What a Loop-and-Strand Patch on an Acetyltransferase Asks of a Small Binder

The target is a bacterial N-acetyltransferase, a member of a broad class of enzymes that move an acetyl group from acetyl-CoA onto an amine. The binder is a 93-residue minibinder made of helices.

Target sequence: MNSSINPRRLGELRLGDGFDFDPEAIVGYLSPRRNVSELLEIGEGARVRSGSVIYAGSKIGKGLETGHNVIIREENTIGDHFNLWNNSVIDYGCTIGHNVKIHCNIYIAQFTVIEDEVFMAPGVTVANDIHPGCPDSGDCMRGPVFKKGCRIGVNVTVVPYVTIGEGTLVGSGSVVTKDLPPGVLAYGNPARVHEDLKDLRCKQGRREAPYL

Starting binder sequence: GAKQQKSLEEQLKKVGKKGSTKNKVSLLFIVVQPAELSDKVLELMYKMIKSVLEDPKVSKKQKKQAFEVLEQAAKNRGKQSKKIVELYEKYKN

This is the structural model for those sequences.
Amino acid sequence: MNSSINPRRLGELRLGDGFDFDPEAIVGYLSPRRNVSELLEIGEGARVRSGSVIYAGSKIGKGLETGHNVIIREENTIGDHFNLWNNSVIDYGCTIGHNVKIHCNIYIAQFTVIEDEVFMAPGVTVANDIHPGCPDSGDCMRGPVFKKGCRIGVNVTVVPYVTIGEGTLVGSGSVVTKDLPPGVLAYGNPARVHEDLKDLRCKQGRREAPYL
Amino acid sequence: GAKQQKSLEEQLKKVGKKGSTKNKVSLLFIVVQPAELSDKVLELMYKMIKSVLEDPKVSKKQKKQAFEVLEQAAKNRGKQSKKIVELYEKYKN
Repeated sequence: MNSSINPRRLGELRLGDGFDFDPEAIVGYLSPRRNVSELLEIGEGARVRSGSVIYAGSKIGKGLETGHNVIIREENTIGDHFNLWNNSVIDYGCTIGHNVKIHCNIYIAQFTVIEDEVFMAPGVTVANDIHPGCPDSGDCMRGPVFKKGCRIGVNVTVVPYVTIGEGTLVGSGSVVTKDLPPGVLAYGNPARVHEDLKDLRCKQGRREAPYL
Repeated sequence: GAKQQKSLEEQLKKVGKKGSTKNKVSLLFIVVQPAELSDKVLELMYKMIKSVLEDPKVSKKQKKQAFEVLEQAAKNRGKQSKKIVELYEKYKN
């Protein structure tokens, strides 16, 4: 007999119609944190792949799609059509808008704000603590804010308290340590603004305004 | 607890009336996971498993999945439900 289905303590479930979960998905896992809601709400049409764990205590809109082995912790408010790909983690207390796409192997730290239509390429790491390991660490945790439609390149690191402006493109491998204005291309370590996206040309000169 | 068990009852009733086979199988794998199940939840789970296994339009794969849930339920909750054990014995071959 397959023993991969172990008895668990699960929370209260409010699931919309038409959900499709793989047999090994754990939906409604009770958080070990105290004073957390035990209710999980997920809108219609959710698809959750094997190895994934969705904690109780979150509210997620319609059209959730996950890859394999994702974790969505508690106390998240997530909009419609959220895509979370293989091996990515959403820690607790985040606010995520509609039509957000988070690719593979991404860590979204506690208390991060991600507005509508944000895209993150694989390997992005988001921090929420400017004093790691400090006795006051819990009091200092703040995630960054990703404004609507910004696009984050592969293996970007984003430190706490920064805001990445609407529609801004952050180049792969960057370390974002300060606010970035909307509508720009920024990259580097530390990331710096290099140009407005309206002025960006295809590297070979074959397109004008490829990101408009 | 009582709220969690009631939420499972509500899901089982709703999906039993209007859910697709995929939806039913998905729910069965969730419902079998808790350490404790009320008699009502277990009865509703039994009915859903039986409906899937007996439906000639359900694919062989999905019937195998429903049987996997049935086998787990019989192993873990056989003392609580003779119906679960009897259904398991009927389909284990």

The chemical problem is a mixed surface. The target offers greasy side chains (L10, L13, L15, F19, F21) interleaved with charged ones (R8, R9, E12, D17, D20), plus backbone groups that can take part in hydrogen bonds. The starting binder answers with helix 1 along E12 to L15, helix 2 over F19 and F21, and the loop after helix 2 beside R8. Each design below changes a few binder residues in the best design so far. Every structure and every effect on binding here is a computer model's reasonable guess, and none has been measured.

1. What happens when K3→N + S7→Y + Q33→M go in together? K3, on helix 1, sits at the fringe near E12. S7, one turn along, touches E12 and hydrogen-bonds to the backbone of L13. Q33, at the end of helix 2, rests on L10, and its side chain hydrogen-bonds to the backbone of A25.
Result: the design is predicted to bind much more weakly, so the starting binder stays the best design so far. Y7 moves on to L13, R14 and the backbone of L15, while Q11 loses its own contacts with L15. M33 touches L10 and I26, but its greasy side chain cannot replace the hydrogen bond to A25, which may be part of the cost.

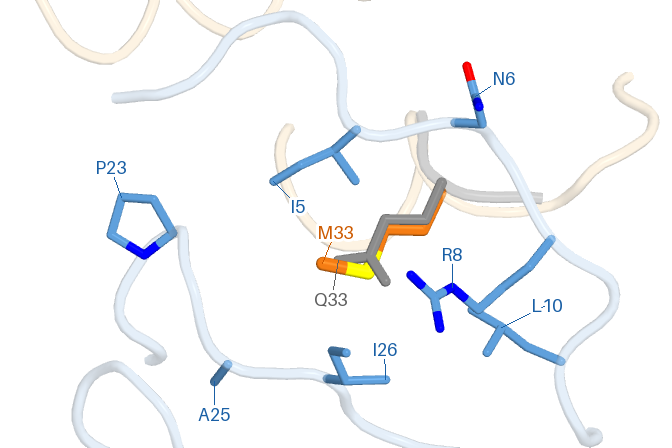
Q33→M beside target residues L10, A25 and I26, with the old side chain in gray, the new one in orange and the target in blue. Here and below, any dashes link polar atoms that lie close in one sampled model; the text counts only contacts that most of the models share.

2. Can the loop and the end of helix 2 take greasier residues? The mutations are K3→R + F29→M + A35→V. K3 is again at the fringe near E12, F29 on helix 2 covers P23, and A35 in the loop pairs backbone to backbone with R8.
Result: the calculation strongly disfavors this design, and nothing is carried forward. R3 stays at the fringe and M29 still covers P23. V35 now leans on P7, and the backbone pairing with R8 is gone. That loss is a likely contributor, though the three mutations are not separated.

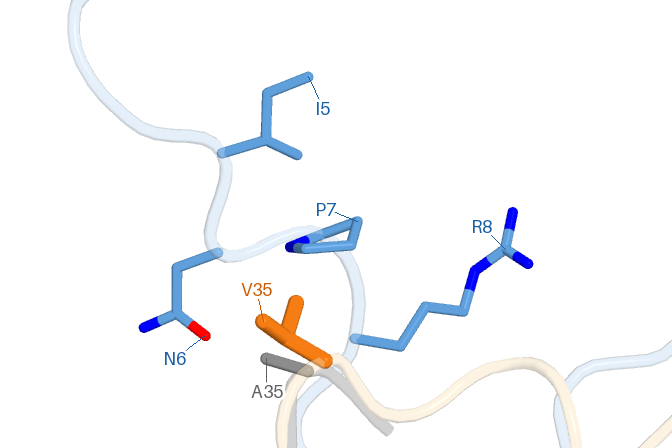
A35→V in the loop, near target residues P7 and R8.

3. How much does the greasy face of helix 2 matter? This design combines L27→V + I30→K. L27 sits against F19, and I30, nearly one turn later, against F21.
Result: it is expected to hurt badly, and the best design so far is unchanged. The model no longer places the binder with confidence, so there are no new contacts to read. A lysine's charge is probably a poor match for the ring of F21, but the smaller V27 may share the blame.

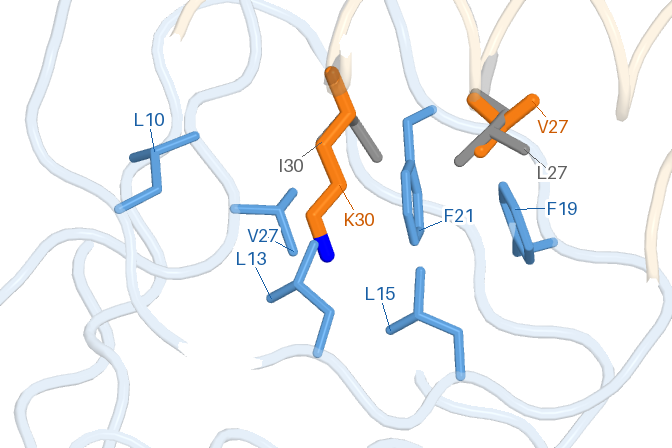
L27→V and I30→K, laid onto the earlier design's pose, near target residues F19 and F21.

4. Would a longer polar side chain do more than serine? The mutations are S26→Q + E71→Y. S26, on helix 2, nestles against F19 and F21 and hydrogen-bonds to the backbone of F21. E71, on helix 4, has no steady contact with the target.
Result: the design is predicted to bind far worse and is dropped. Q26 reaches D20 and hydrogen-bonds to it, but gives up F21 altogether. Y71 still touches nothing, so suspicion falls on position 26, where the longer side chain perhaps cannot keep the serine's compact fit.

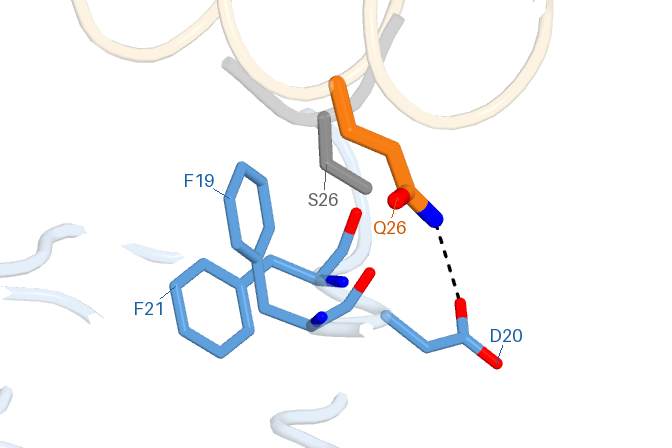
S26→Q on helix 2, near target residues F19, D20 and F21.

5. Does changing the charge at the edges alter anything? Here Q4→R + E68→D + Q72→D are tried. Q4, near the start of helix 1, lies on G11 and E12. On helix 4, E68 is only marginally near M1, while Q72 hydrogen-bonds to the backbone of I5.
Result: little change is expected, and the starting binder is kept. R4 spreads over L10, G11 and L13 and hydrogen-bonds to the backbone of G11 and V27. Against that, D72 loses the bond to I5, and S7, Q11 and K14 each lose a contact. Gains and losses may simply cancel.

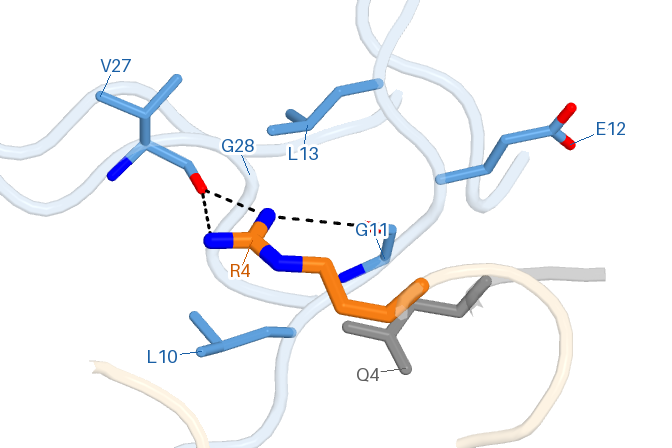
Q4→R at the start of helix 1, near target residues L10, G11, L13 and V27.

6. What if helix 2 swaps large for small and small for large? The mutations are S26→Y + L27→A + A35→M. S26 bonds to the backbone of F21, L27 covers F19, and A35 pairs with the backbone of R8.
Result: the calculation disfavors this heavily, and the best design so far stands. No trustworthy placement comes out, so no contacts can be compared. Tyrosine's bulk where serine sat is one plausible cause, and alanine's thin cover for F19 is another.

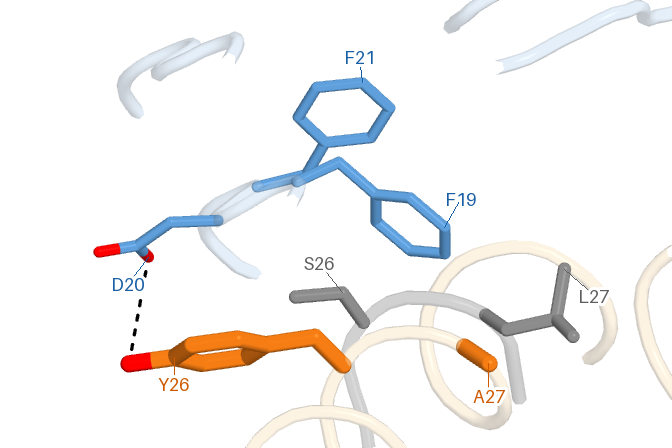
S26→Y and L27→A on helix 2, near target residues F19, D20 and F21.

7. Could more aromatic surface help? This design carries L27→W + F29→Y + Q72→W. L27 covers F19, F29 covers P23, and Q72 on helix 4 bonds to the backbone of I5.
Result: it is predicted to bind much more weakly, and none of the three is kept. The binder again has no reliable predicted position. Tryptophan is much larger than leucine and may not fit over F19, but the other two changes could matter as well.

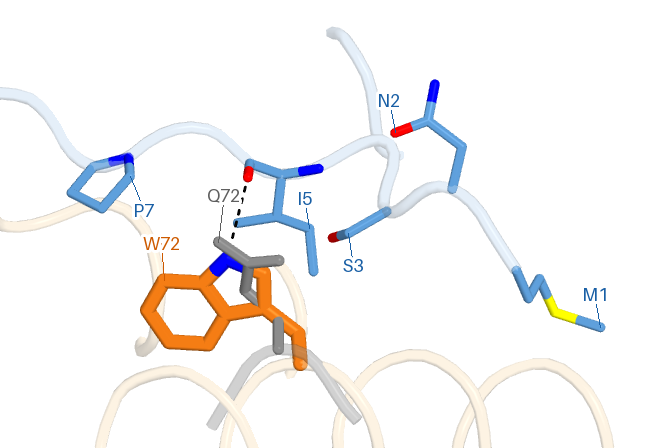
Q72→W on helix 4, near target residues M1, N2 and I5.

8. Can position 23 do without its polar group? N23→I + A35→W are combined. N23, early in helix 2, rests on F19 and hydrogen-bonds to its backbone, while A35 pairs with the backbone of R8.
Result: the design is expected to do far worse, so the starting binder remains. I23 touches G18 and F19 without a hydrogen bond. W35 keeps the pairing with R8 and adds contact with P7. These contacts do not explain so large a drop.

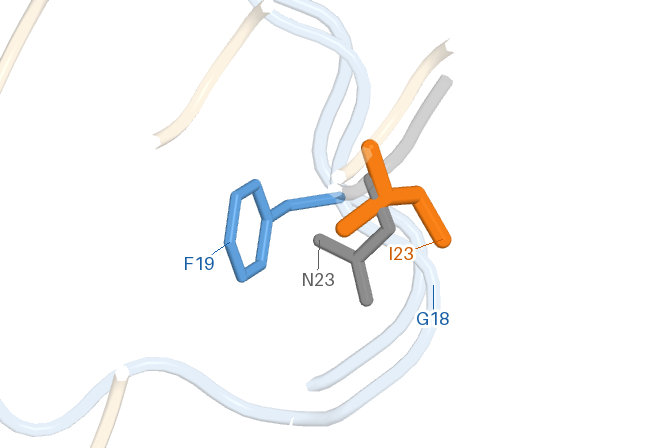
N23→I on helix 2, near target residues G18 and F19.

9. What about the same two positions with polar residues? The mutations are N23→T + A35→E. N23 touches F19 and bonds to its backbone, and A35 offers R8 only its backbone.
Result: the design is predicted to bind better and becomes the best design so far, so T23 and E35 are carried forward. T23 keeps both of N23's contacts. E35 keeps the backbone pairing and now also touches P7 and R8, where its negative charge probably suits the arginine. The two mutations are not tested apart.

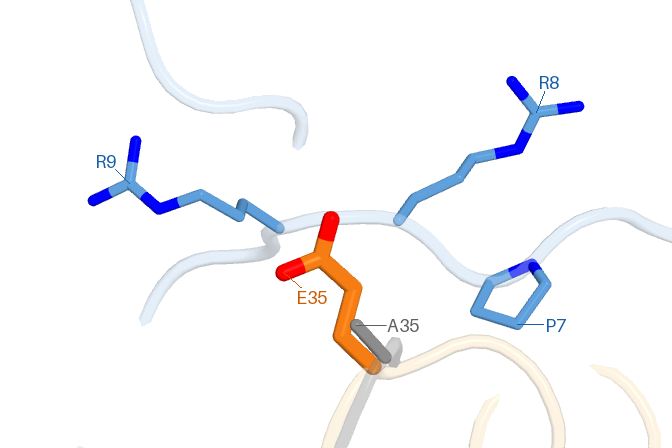
A35→E in the loop, near target residues P7, R8 and R9.

10. Can three contact residues grow at once? Q4→Y + S26→R + L27→F are added. Q4 lies on G11 and E12, S26 bonds to the backbone of F21, and L27 sits on F19.
Result: the calculation strongly disfavors it, and the design with T23 and E35 stays in place. The predicted pose cannot be trusted. Arginine is far larger than the serine it replaces, which may be one reason, but the three changes cannot be told apart.

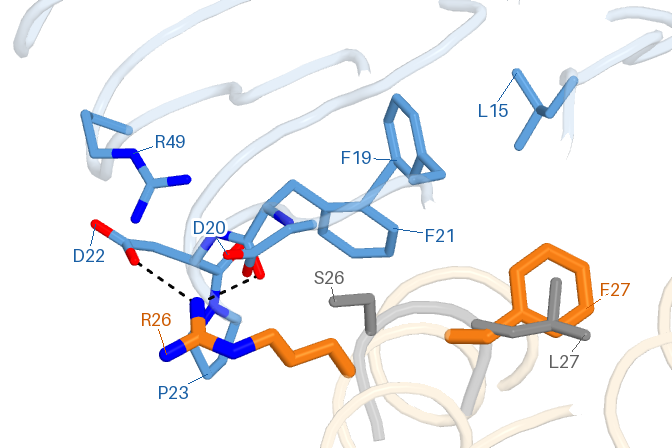
S26→R and L27→F on helix 2, near target residues F19, D20 and F21.

11. What if positive charge moves from helix 2 to helix 1? The mutations are Q11→K + K22→Q + E71→I. Q11 touches L15 and hydrogen-bonds to its backbone, K22 lies against the acidic D20, and E71 has no steady contact.
Result: it is expected to hurt a great deal, and nothing is kept. K11 holds on to L15 and gains a salt bridge with D17, but K14 loses its bond to the backbone of L15 and V15 loses F19. Q22 still bonds to D20, though without a charge to attract the acid, which may account for part of the loss.

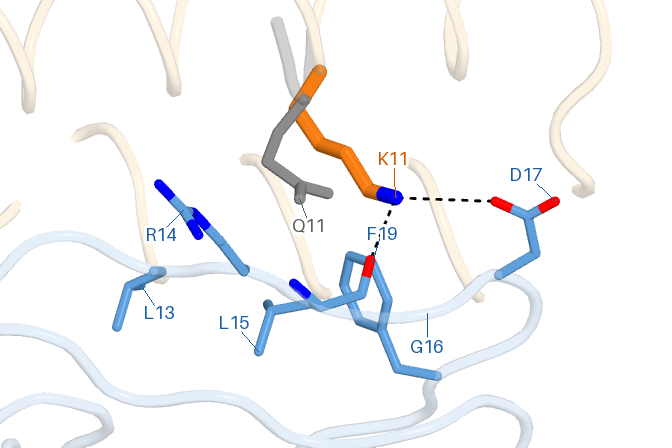
Q11→K on helix 1, near target residues L15 and D17.

12. Where does the acid belong, in the loop or on helix 2? This design has T23→E + E35→A. T23 touches F19 and bonds to its backbone, while E35 touches P7 and R8 and pairs with the backbone of R8.
Result: the design is predicted to bind worse, so T23 and E35 stay. E23 bonds to the backbone of G18 but comes close to D17, and two negative charges should repel. A35 keeps only P7. Either change could be responsible.

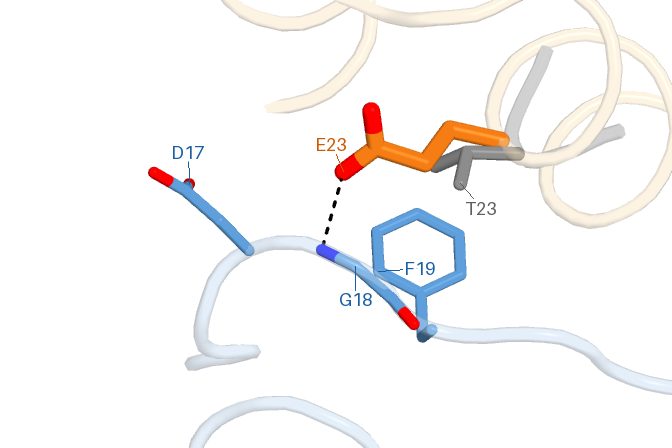
T23→E on helix 2, near target residues D17, G18 and F19.

13. Can the cover over F19 be rebuilt? V15→L + L27→K + R77→K are tried together. V15 on helix 1 and L27 on helix 2 both touch F19, while R77 on helix 4 is at the margin near P7.
Result: the calculation puts this far below the best design so far, which is unchanged. No confident placement emerges. A charged lysine is likely a poor substitute for leucine against an aromatic ring, although the larger L15 is also under suspicion.

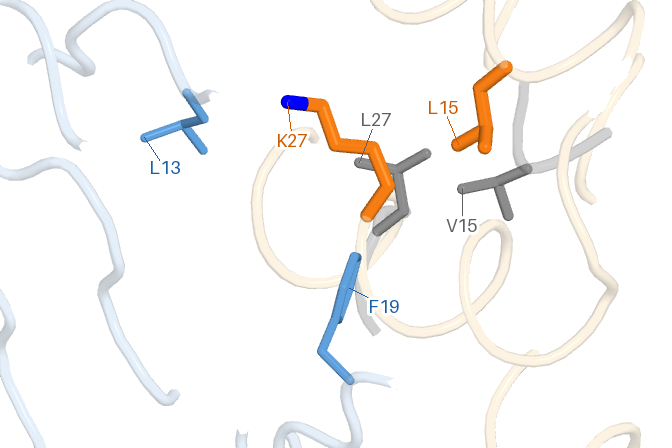
V15→L and L27→K, near target residues L13 and F19.

14. Can the start of helix 1 be reworked? The mutations are Q4→P + L8→Y + P34→A. Q4 lies on G11 and E12, L8 is just within reach of L13, and P34 in the loop touches L10.
Result: this design is favored by the calculation and becomes the best design so far, so P4, Y8 and A34 join T23 and E35. P4 keeps G11, and A34 keeps L10. Y8 settles on L13 and hydrogen-bonds to the backbone of L10 and G11. A tyrosine offers both a ring and a polar group, which may be why it suits this spot, but the gain belongs to the trio.

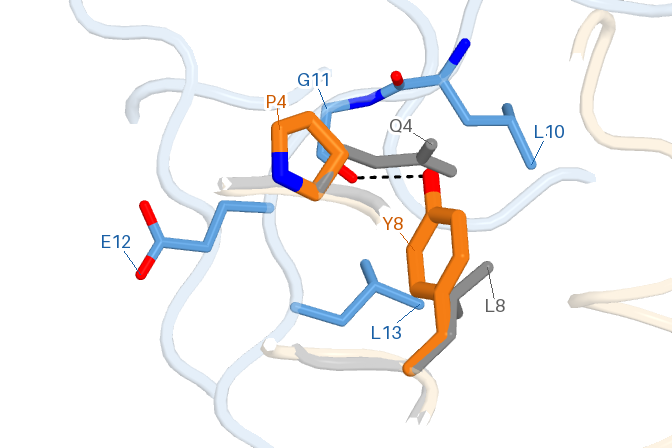
Q4→P and L8→Y on helix 1, near target residues L10, G11 and L13.

15. Can position 27 hold an acid? L27→D + K75→R are combined. L27 covers F19, and K75 on helix 4 is at the edge near N2.
Result: the design is predicted to bind much more weakly and is set aside. The whole pose shifts, D27 has no steady contact, and I30 moves onto F19. Aspartate's charge probably makes it a poor partner for that ring. R75 also ends up near R9, a like charge.

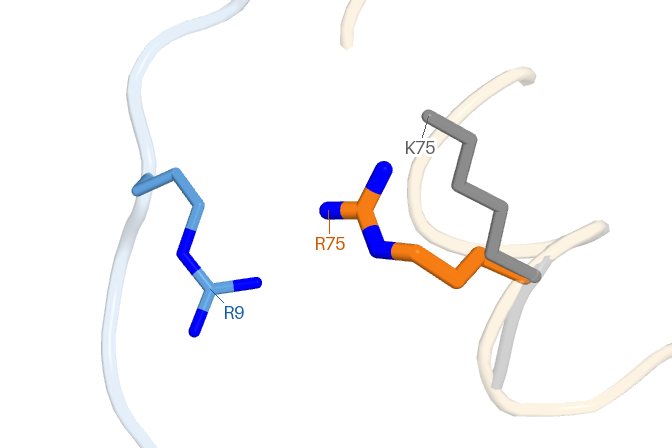
K75→R on helix 4, near target residue R9, with the old binder laid onto the new pose.

16. What if the loop's charge is reversed? The mutations are S7→R + L27→F + E35→K. S7 touches E12 and L13 and bonds to the backbone of L13, L27 covers F19, and E35 touches P7 and R9 while pairing with the backbone of R8.
Result: it is expected to be far worse, and the best design so far holds. R7 forms a salt bridge with E12 but loses L13, and F27 touches both L15 and F19. K35 keeps the backbone pairing, but puts a positive charge beside R8 and R9, a plausible source of repulsion.

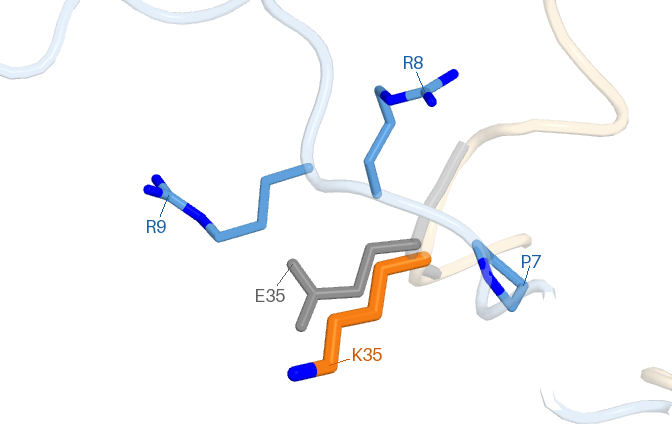
E35→K in the loop, near target residues P7, R8 and R9.

17. How much trimming can helix 2 take? T23→A + I30→V + N76→L are tried. T23 touches F19 and bonds to its backbone, I30 covers F21 and V27, and N76 on helix 4 is at the fringe near I5.
Result: the calculation sees almost no difference, so none of the three is adopted. A23 barely reaches F19 and loses the hydrogen bond. V30 still covers F21 and V27, and L76 gains P7, which may offset the loss.

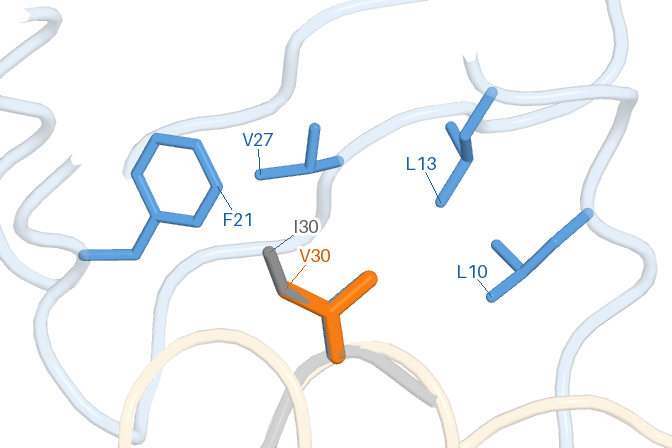
I30→V on helix 2, near target residues F21 and V27.

The best design overall is therefore the starting binder with Q4→P + L8→Y + N23→T + P34→A + A35→E, and it is predicted to bind far better than the start.

Final binder sequence: GAKPQKSYEEQLKKVGKKGSTKTKVSLLFIVVQAEELSDKVLELMYKMIKSVLEDPKVSKKQKKQAFEVLEQAAKNRGKQSKKIVELYEKYKN

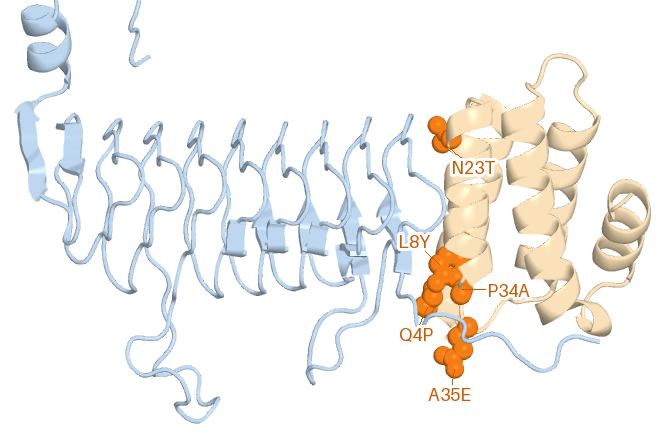
The whole final complex, with the target in pale blue, the binder in pale orange and the side chains that differ from the start as orange spheres.

What does this target want from a binder? Above all, the predictions favor a greasy, well-fitted helix 2. Leucine at position 27 covers F19, and every design that replaces it, whether with a smaller, larger or charged residue, falls far behind, though always alongside other mutations. Position 30 accepts isoleucine or valine over F21, while lysine appears only in a failing pair. Serine at 26 looks best left small and polar, since glutamine, tyrosine and arginine all come with large predicted losses.

Along helix 1, the predictions favor polar side chains that reach the target's backbone: S7 to L13, Y8 to L10 and G11, and Q11 and K14 to L15. K14 and K22 also place positive charge beside D17 and D20. K14 is never varied, and the one design that neutralizes K22 does badly with other changes present. Position 4 is more forgiving, with proline or arginine tolerated in company.

In the loop, the predictions favor glutamate at 35, beside R8 and R9. Valine, methionine, tryptophan and lysine there all appear in much weaker designs. At 23, threonine does well and alanine seems tolerable, but glutamate brings a negative charge close to D17.

The things to avoid are charge against F19, bulk in place of S26, and charges that match their neighbors on the target. Because the mutations always came in groups, each of these lessons is a lead to test one change at a time.